# Point mutations in a nanobody modelled against a DUF2695 protein

The target was a DUF2695 domain-containing protein from Nocardioides, possibly a single domain of it: MSETSVALEAERYLQAVVEAEPQEGECLVCFVTRMVEEHGCDTTYLWARRFRDLRSPTATGLEKRYWERLITCDCLIGHAHRLVQELMVRDVHTDELEPPLHQPSCAGVRRTSTQACANWERVRRA

The starting binder was a nanobody of 117 residues: QVQLQESGGGLVQAGGSLRLSCAASGSNVRLNIMGWYRQAPGKQRELVAVIYKGNPQYADSVKGRFTISRDNAKNTVYLQMDSLRPEDTAVYYCNAVSVELDFPQYWGQGTQVTVSS

Co-folded model of the target and the binder:
Amino acid sequence: MSETSVALEAERYLQAVVEAEPQEGECLVCFVTRMVEEHGCDTTYLWARRFRDLRSPTATGLEKRYWERLITCDCLIGHAHRLVQELMVRDVHTDELEPPLHQPSCAGVRRTSTQACANWERVRRA
Amino acid sequence: QVQLQESGGGLVQAGGSLRLSCAASGSNVRLNIMGWYRQAPGKQRELVAVIYKGNPQYADSVKGRFTISRDNAKNTVYLQMDSLRPEDTAVYYCNAVSVELDFPQYWGQGTQVTVSS
Repeated sequence: MSETSVALEAERYLQAVVEAEPQEGECLVCFVTRMVEEHGCDTTYLWARRFRDLRSPTATGLEKRYWERLITCDCLIGHAHRLVQELMVRDVHTDELEPPLHQPSCAGVRRTSTQACANWERVRRA
Repeated sequence: QVQLQESGGGLVQAGGSLRLSCAASGSNVRLNIMGWYRQAPGKQRELVAVIYKGNPQYADSVKGRFTISRDNAKNTVYLQMDSLRPEDTAVYYCNAVSVELDFPQYWGQGTQVTVSS
């Protein structure tokens, strides 16, 4: 492997590390959804813990609150939420609302909030 | 419609073991998550163990004593309960979720586990 190729891979790795942190104002659900889409889900709270540790380290009950709702990993956090109706797009064939192709920009939350931003609502559970 | 049927509950002395089974039937829907809740009298229902994509997770109160496993061919989940304590006395409910159908939950009717001292 050439010296130039190694340098490019190192630069891309550092860029990925920076991008693996919550952006300014980014809510937990937006961050976790973005990270799962880019890196996958290892069936743990890897990304939710990273959010908590960086943005709201005193929110020690976060994982337990999700656990109690059977939301036991990052991808399930994403599946437990859906975009509010006004952000959905209508499928011309089924006349049903579906998520847009690209995730909308986060609507913003306070720095230490562990709540979803205004783009999201919780999926109703029986 | 999905139906879950628990079995294996009963009365056991402290330190003993029980194995719960939960068979899923009545649907072609993929049940991505299967697990066990329990509810003791006067307490909130709590998640005890879950298995998702072959990876088990446990409540702290049962780690090292309970083992969840799943037979995908039989669409059945098991809970092996060892070193049982009186505090484990509860109705145990099987639970399953389909992620593809926007997260509906399916519940069994429950099986009583009673641990005597």

The modelled site on the target comprised Trp67, Arg69, Cys75, Leu76, His79 and Ala80 in helices, Arg82 in a strand, and Thr43, Leu70, Ile71, Thr72, Cys73, Val123, Arg125 and Ala126 in loops. Residues are numbered sequentially along each chain, not by an antibody scheme. Every structure, and every gain, loss or lack of change described here, was computed rather than measured. The starting nanobody could not be placed on the target with confidence.

## 1. Tyrosine in place of Phe103

The mutant with tyrosine in place of Phe103, in the binder's CDR3, ranked lower than the starting design. The mutation added a polar hydroxyl to the ring, but neither version had a reliable position on the target, so contacts could not explain the loss.

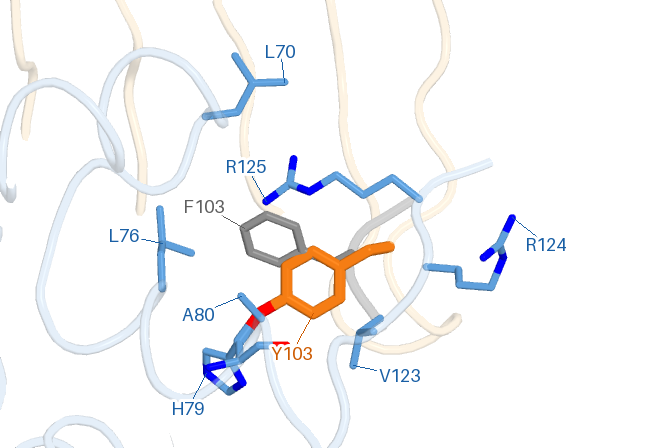
Tyrosine in place of Phe103 near the target's Leu70, Leu76, His79 and Val123, with the old side chain gray, the new one orange and target residues blue. Only one of the repeated predictions is pictured each time, with dashes for its possible hydrogen bonds; the text goes by what most predictions agree on, which may be fewer bonds.

## 2. Isoleucine in place of Val50

Isoleucine in place of Val50, in CDR2, was predicted to impair binding. The side chain stayed hydrophobic and grew by one carbon. The binding arrangement remained uncertain, leaving no structural explanation, and valine was kept.

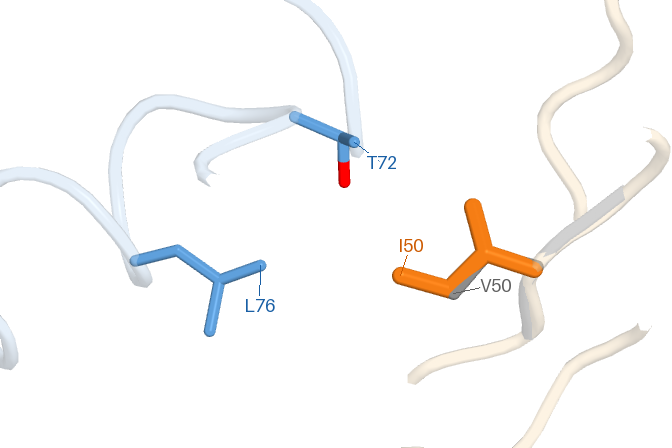
Isoleucine in place of Val50 with the target's Thr72 and Leu76, the old binder laid onto the new pose.

## 3. Phenylalanine in place of Asp102

With phenylalanine in place of Asp102, in CDR3, the design ranked lower. A small acidic group had become a large nonpolar ring, but without a dependable model of either complex, the effects of charge and size could not be separated.

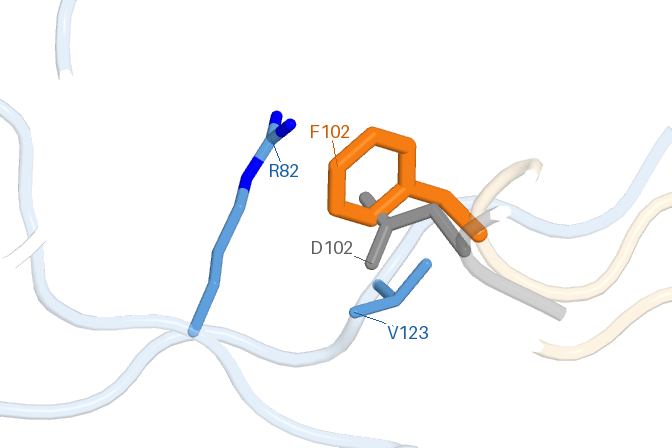
Phenylalanine in place of Asp102, shown with the target's Arg82 and Val123.

## 4. Arginine in place of Tyr52

Arginine in place of Tyr52, in CDR2, impaired predicted binding. Exchanging an aromatic ring for a flexible, positively charged chain left the nanobody's placement unresolved. The starting sequence remained the best design so far.

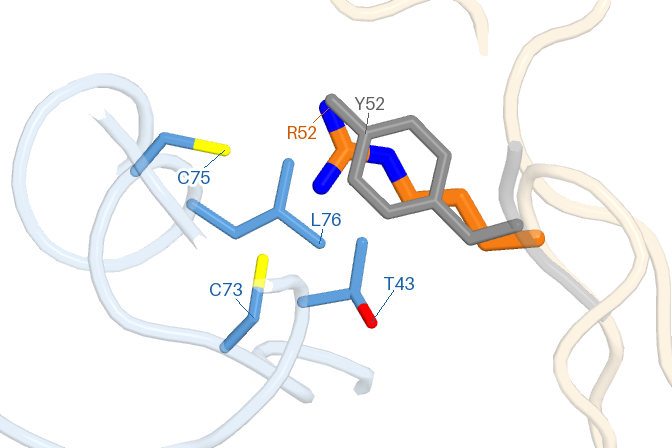
Arginine in place of Tyr52, shown with the target's Thr43, Cys73, Cys75 and Leu76.

## 5. Aspartate in place of Tyr58

Aspartate in place of Tyr58, in CDR2, was predicted to improve binding, and this mutant became the best design so far. The nanobody could now be positioned on the target, although Asp58 only grazed the target's Trp67. So light a contact did not explain the gain, which may have arisen indirectly through the conformation of CDR2.

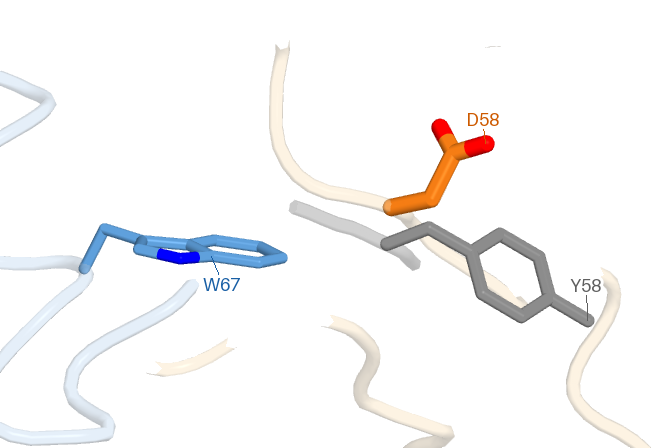
Aspartate in place of Tyr58, shown with the target's Trp67.

## 6. Arginine in place of Gly54

The mutant carrying arginine in place of Gly54, in CDR2, ranked far lower than the Asp58 design. Glycine had made no consistent contact with the target, yet without it the model of the complex became unreliable. Glycine permits backbone angles that other residues adopt poorly, and the loop may have needed that freedom.

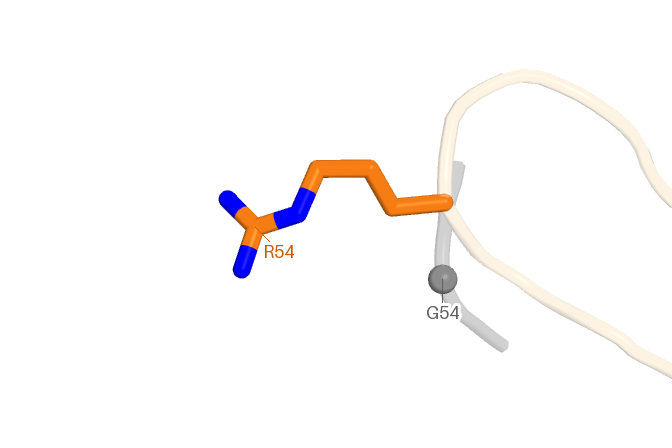
Arginine in place of Gly54, with no target residue close enough to be drawn.

## 7. Isoleucine in place of Asp102

Isoleucine in place of Asp102 was predicted to impair binding severely. The binder's aspartate had rested against the target's Val123, which might seem a good partner for isoleucine, but the mutant could not be placed reliably. Since phenylalanine had also ranked lower here, the position probably favored an acidic side chain, consistent with the target's nearby arginines.

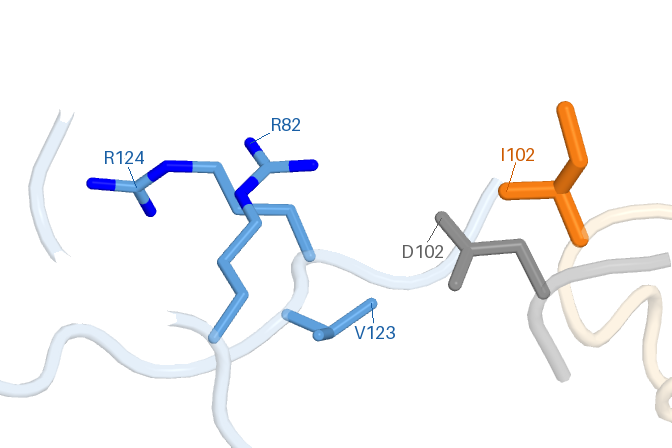
Isoleucine in place of Asp102 with the target's Arg82, Val123 and Arg124, the mutant laid onto the earlier design's pose.

## 8. Glycine in place of Asp58

Glycine in place of Asp58 ranked far lower. Aspartate had only brushed the target's Trp67, yet removing its side chain left the whole arrangement uncertain. With both tyrosine and glycine faring worse, the benefit seemed to come from aspartate itself rather than simply from removing a bulky ring. Asp58 was retained.

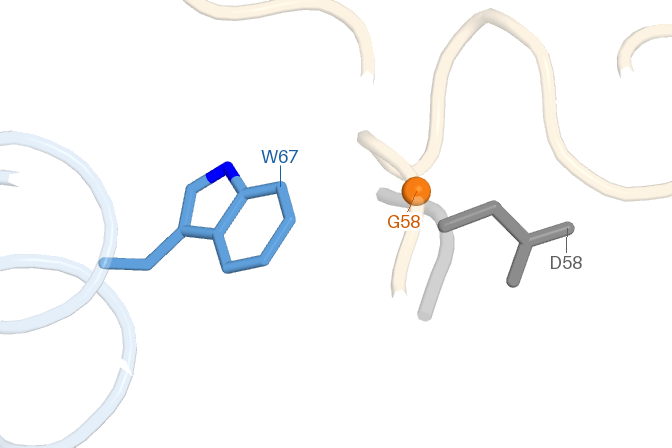
Glycine in place of Asp58, shown with the target's Trp67.

## 9. Glutamine in place of Ile33

Putting glutamine in place of Ile33, in CDR1, impaired predicted binding. Isoleucine had lain against the target's Leu76, whereas the mutant had no well-defined position. A polar amide was probably a poor substitute in a contact between aliphatic side chains.

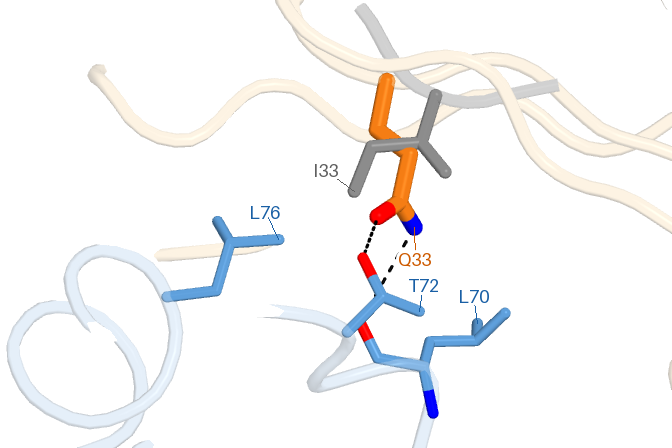
Glutamine in place of Ile33, shown with the target's Leu70, Thr72 and Leu76.

## 10. Tryptophan in place of Phe103

Tryptophan in place of Phe103 ranked higher and joined Asp58 in the best design so far. Phenylalanine had contacted the target's Leu76 and His79. Tryptophan kept both, extended to Leu70, Ile71, Ala80, Val123, Arg125 and Ala126, and formed a hydrogen bond to the backbone of His79.

The indole probably suited this largely nonpolar pocket by combining a broad surface with a well-placed hydrogen-bond donor. Tyrosine offers a donor too, but on a smaller ring and in a different direction, and it had been tested only before Asp58 was introduced.

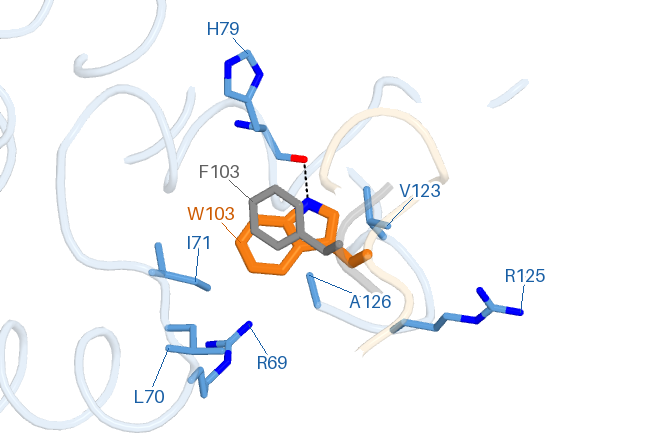
Tryptophan in place of Phe103 among the target's Leu70, Ile71, His79, Val123, Arg125 and Ala126.

## 11. Valine in place of Ala59

Valine in place of Ala59, in CDR2, was predicted to impair binding greatly relative to the design with Asp58 and Trp103. Alanine had sat against the target's Trp67, and the mutant no longer settled convincingly on the target. There may have been room for little more than a methyl group beside that ring.

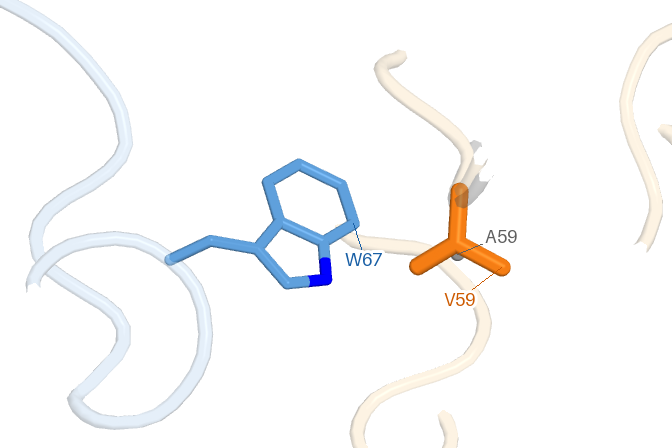
Valine in place of Ala59 with the target's Trp67, the mutant laid onto the earlier design's pose.

## 12. Arginine in place of Ile33

With arginine in place of Ile33, the design ranked far lower. Isoleucine's packing against the target's Leu76 gave way to an uncertain placement of the binder. Together with the glutamine mutant, this suggested that long polar side chains, charged or neutral, were ill suited to this hydrophobic contact.

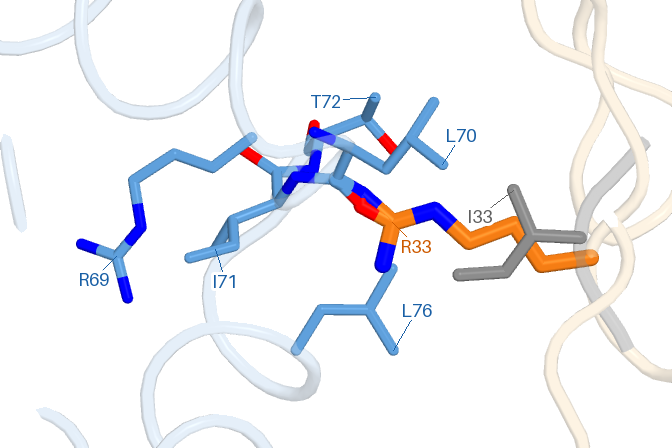
Arginine in place of Ile33, shown with the target's Arg69, Leu70, Ile71, Thr72 and Leu76.

## 13. Glutamate in place of Ala59

Glutamate in place of Ala59 sharply impaired predicted binding. It made only glancing contact with the target's Trp67, where alanine had packed. The backbone hydrogen bonds linking the binder's Leu47 to the target's Trp67 and Glu68 also disappeared, as did the contact between the binder's Trp103 and the target's Ala126. Both a charged and a nonpolar replacement had now ranked far lower, pointing to size as the likely constraint.

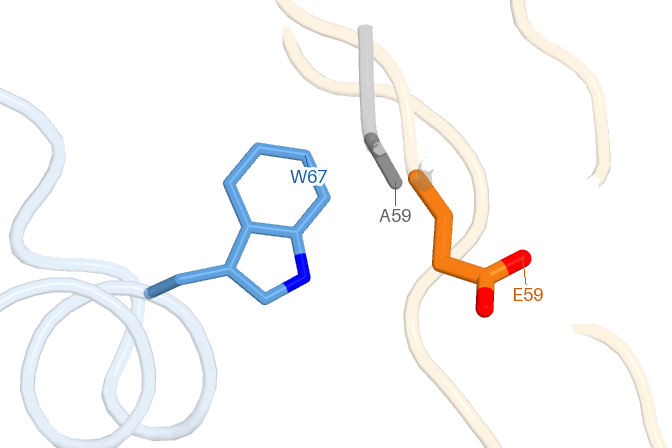
Glutamate in place of Ala59, shown with the target's Trp67.

## 14. Tyrosine in place of Asn55

Tyrosine in place of Asn55, in CDR2, left predicted binding essentially unchanged. Asparagine had both touched and hydrogen-bonded to the target's Thr43, while tyrosine kept only the packing. The ring's larger surface may have offset the lost bond. The mutation was not carried forward.

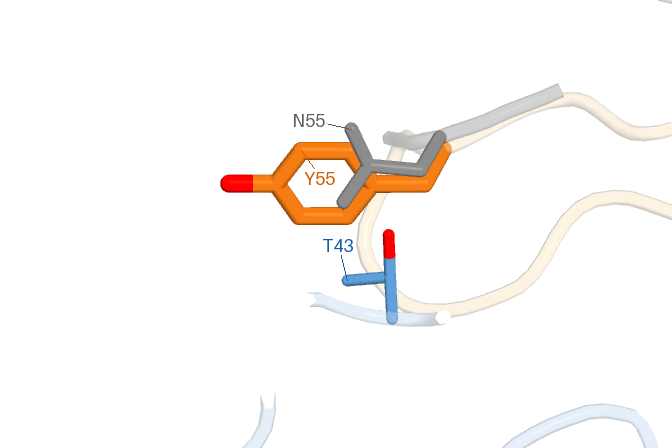
Tyrosine in place of Asn55, shown with the target's Thr43.

## 15. Arginine in place of Tyr52

Arginine in place of Tyr52, now tested alongside Asp58 and Trp103, ranked far lower. The tyrosine had covered the target's Cys73, Cys75 and Leu76, and its replacement left the complex poorly defined. The losses in both backgrounds suggested that this uncharged patch suited a flat ring better than a flexible cation.

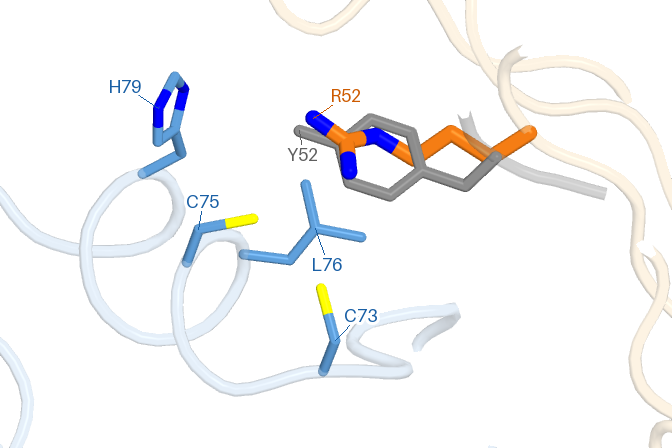
Arginine in place of Tyr52, shown with the target's Cys73, Cys75, Leu76 and His79.

## 16. Leucine in place of Asn95

Leucine in place of Asn95, at the base of CDR3, improved predicted binding and was added to the best design so far. Asparagine had scarcely reached the target's Leu70, whereas leucine, similar in size but nonpolar, packed against it. The backbone hydrogen bonds between the binder's Leu47 and the target's Trp67 and Glu68 were lost, but the better hydrophobic match apparently outweighed them.

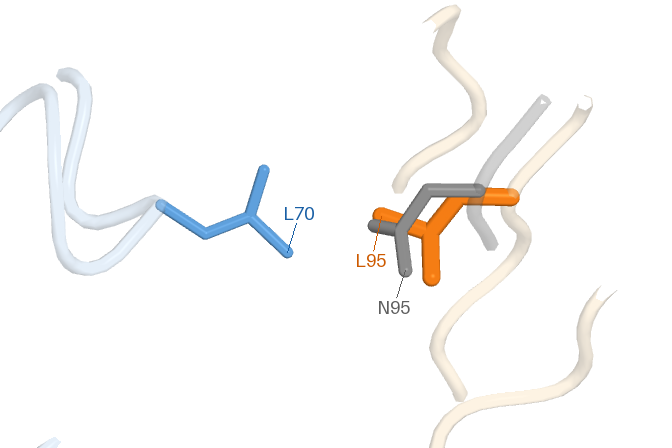
Leucine in place of Asn95, shown with the target's Leu70.

## 17. Threonine in place of Val99

The mutant with threonine in place of Val99, in CDR3, ranked lower than the design carrying Leu95. Valine had packed against the target's His79, while threonine made only marginal contact with Leu76. The two side chains are nearly the same shape, so exchanging a methyl for a hydroxyl was the likely cost. Valine was kept.

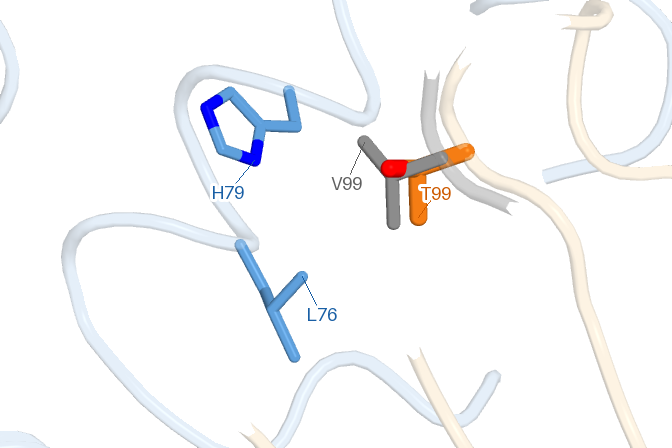
Threonine in place of Val99, shown with the target's Leu76 and His79.

## The final design and the preferences of the site

The best design overall combined aspartate in place of Tyr58, leucine in place of Asn95 and tryptophan in place of Phe103: QVQLQESGGGLVQAGGSLRLSCAASGSNVRLNIMGWYRQAPGKQRELVAVIYKGNPQDADSVKGRFTISRDNAKNTVYLQMDSLRPEDTAVYYCLAVSVELDWPQYWGQGTQVTVSS

It ranked far higher than the starting nanobody, although its interface was predicted with only moderate confidence.

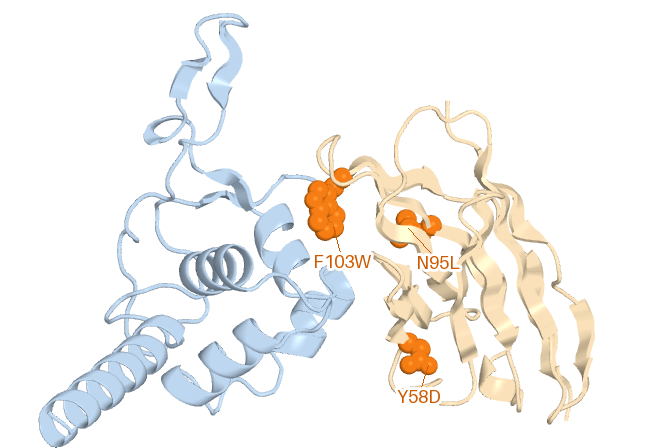
The final complex, with the target pale blue, the binder pale orange and the side chains that differ from the start as orange spheres.

The predictions favored hydrophobic coverage of the target's Leu70, Leu76 and His79. The binder's Trp103 made the broadest contact and hydrogen-bonded to the His79 backbone. Around it, aliphatic side chains suited binder positions 33, 95 and 99, facing Leu76, Leu70 and His79 respectively, and the aromatic Tyr52 covered the target's Cys73, Cys75 and Leu76. The binder's framework Leu47 and its Val50 extended the packing to the target's Trp67.

Polar contacts completed the modelled interface. The binder's Asp102 formed a salt bridge with the target's Arg82. In CDR2, Lys53 lay against the target's Thr43, Asn55 hydrogen-bonded to that threonine, and Gln57 bonded to the backbone of Thr43 and Thr72. Of these, position 55 also tolerated tyrosine.

The predictions further favored keeping the binder's Gly54, Asp58 and Ala59, although none made substantial contact in the final model. They argued against larger side chains at binder positions 50, 54 and 59, nonpolar ones at 102, arginine at 52, and polar ones at 33, 95 and 99.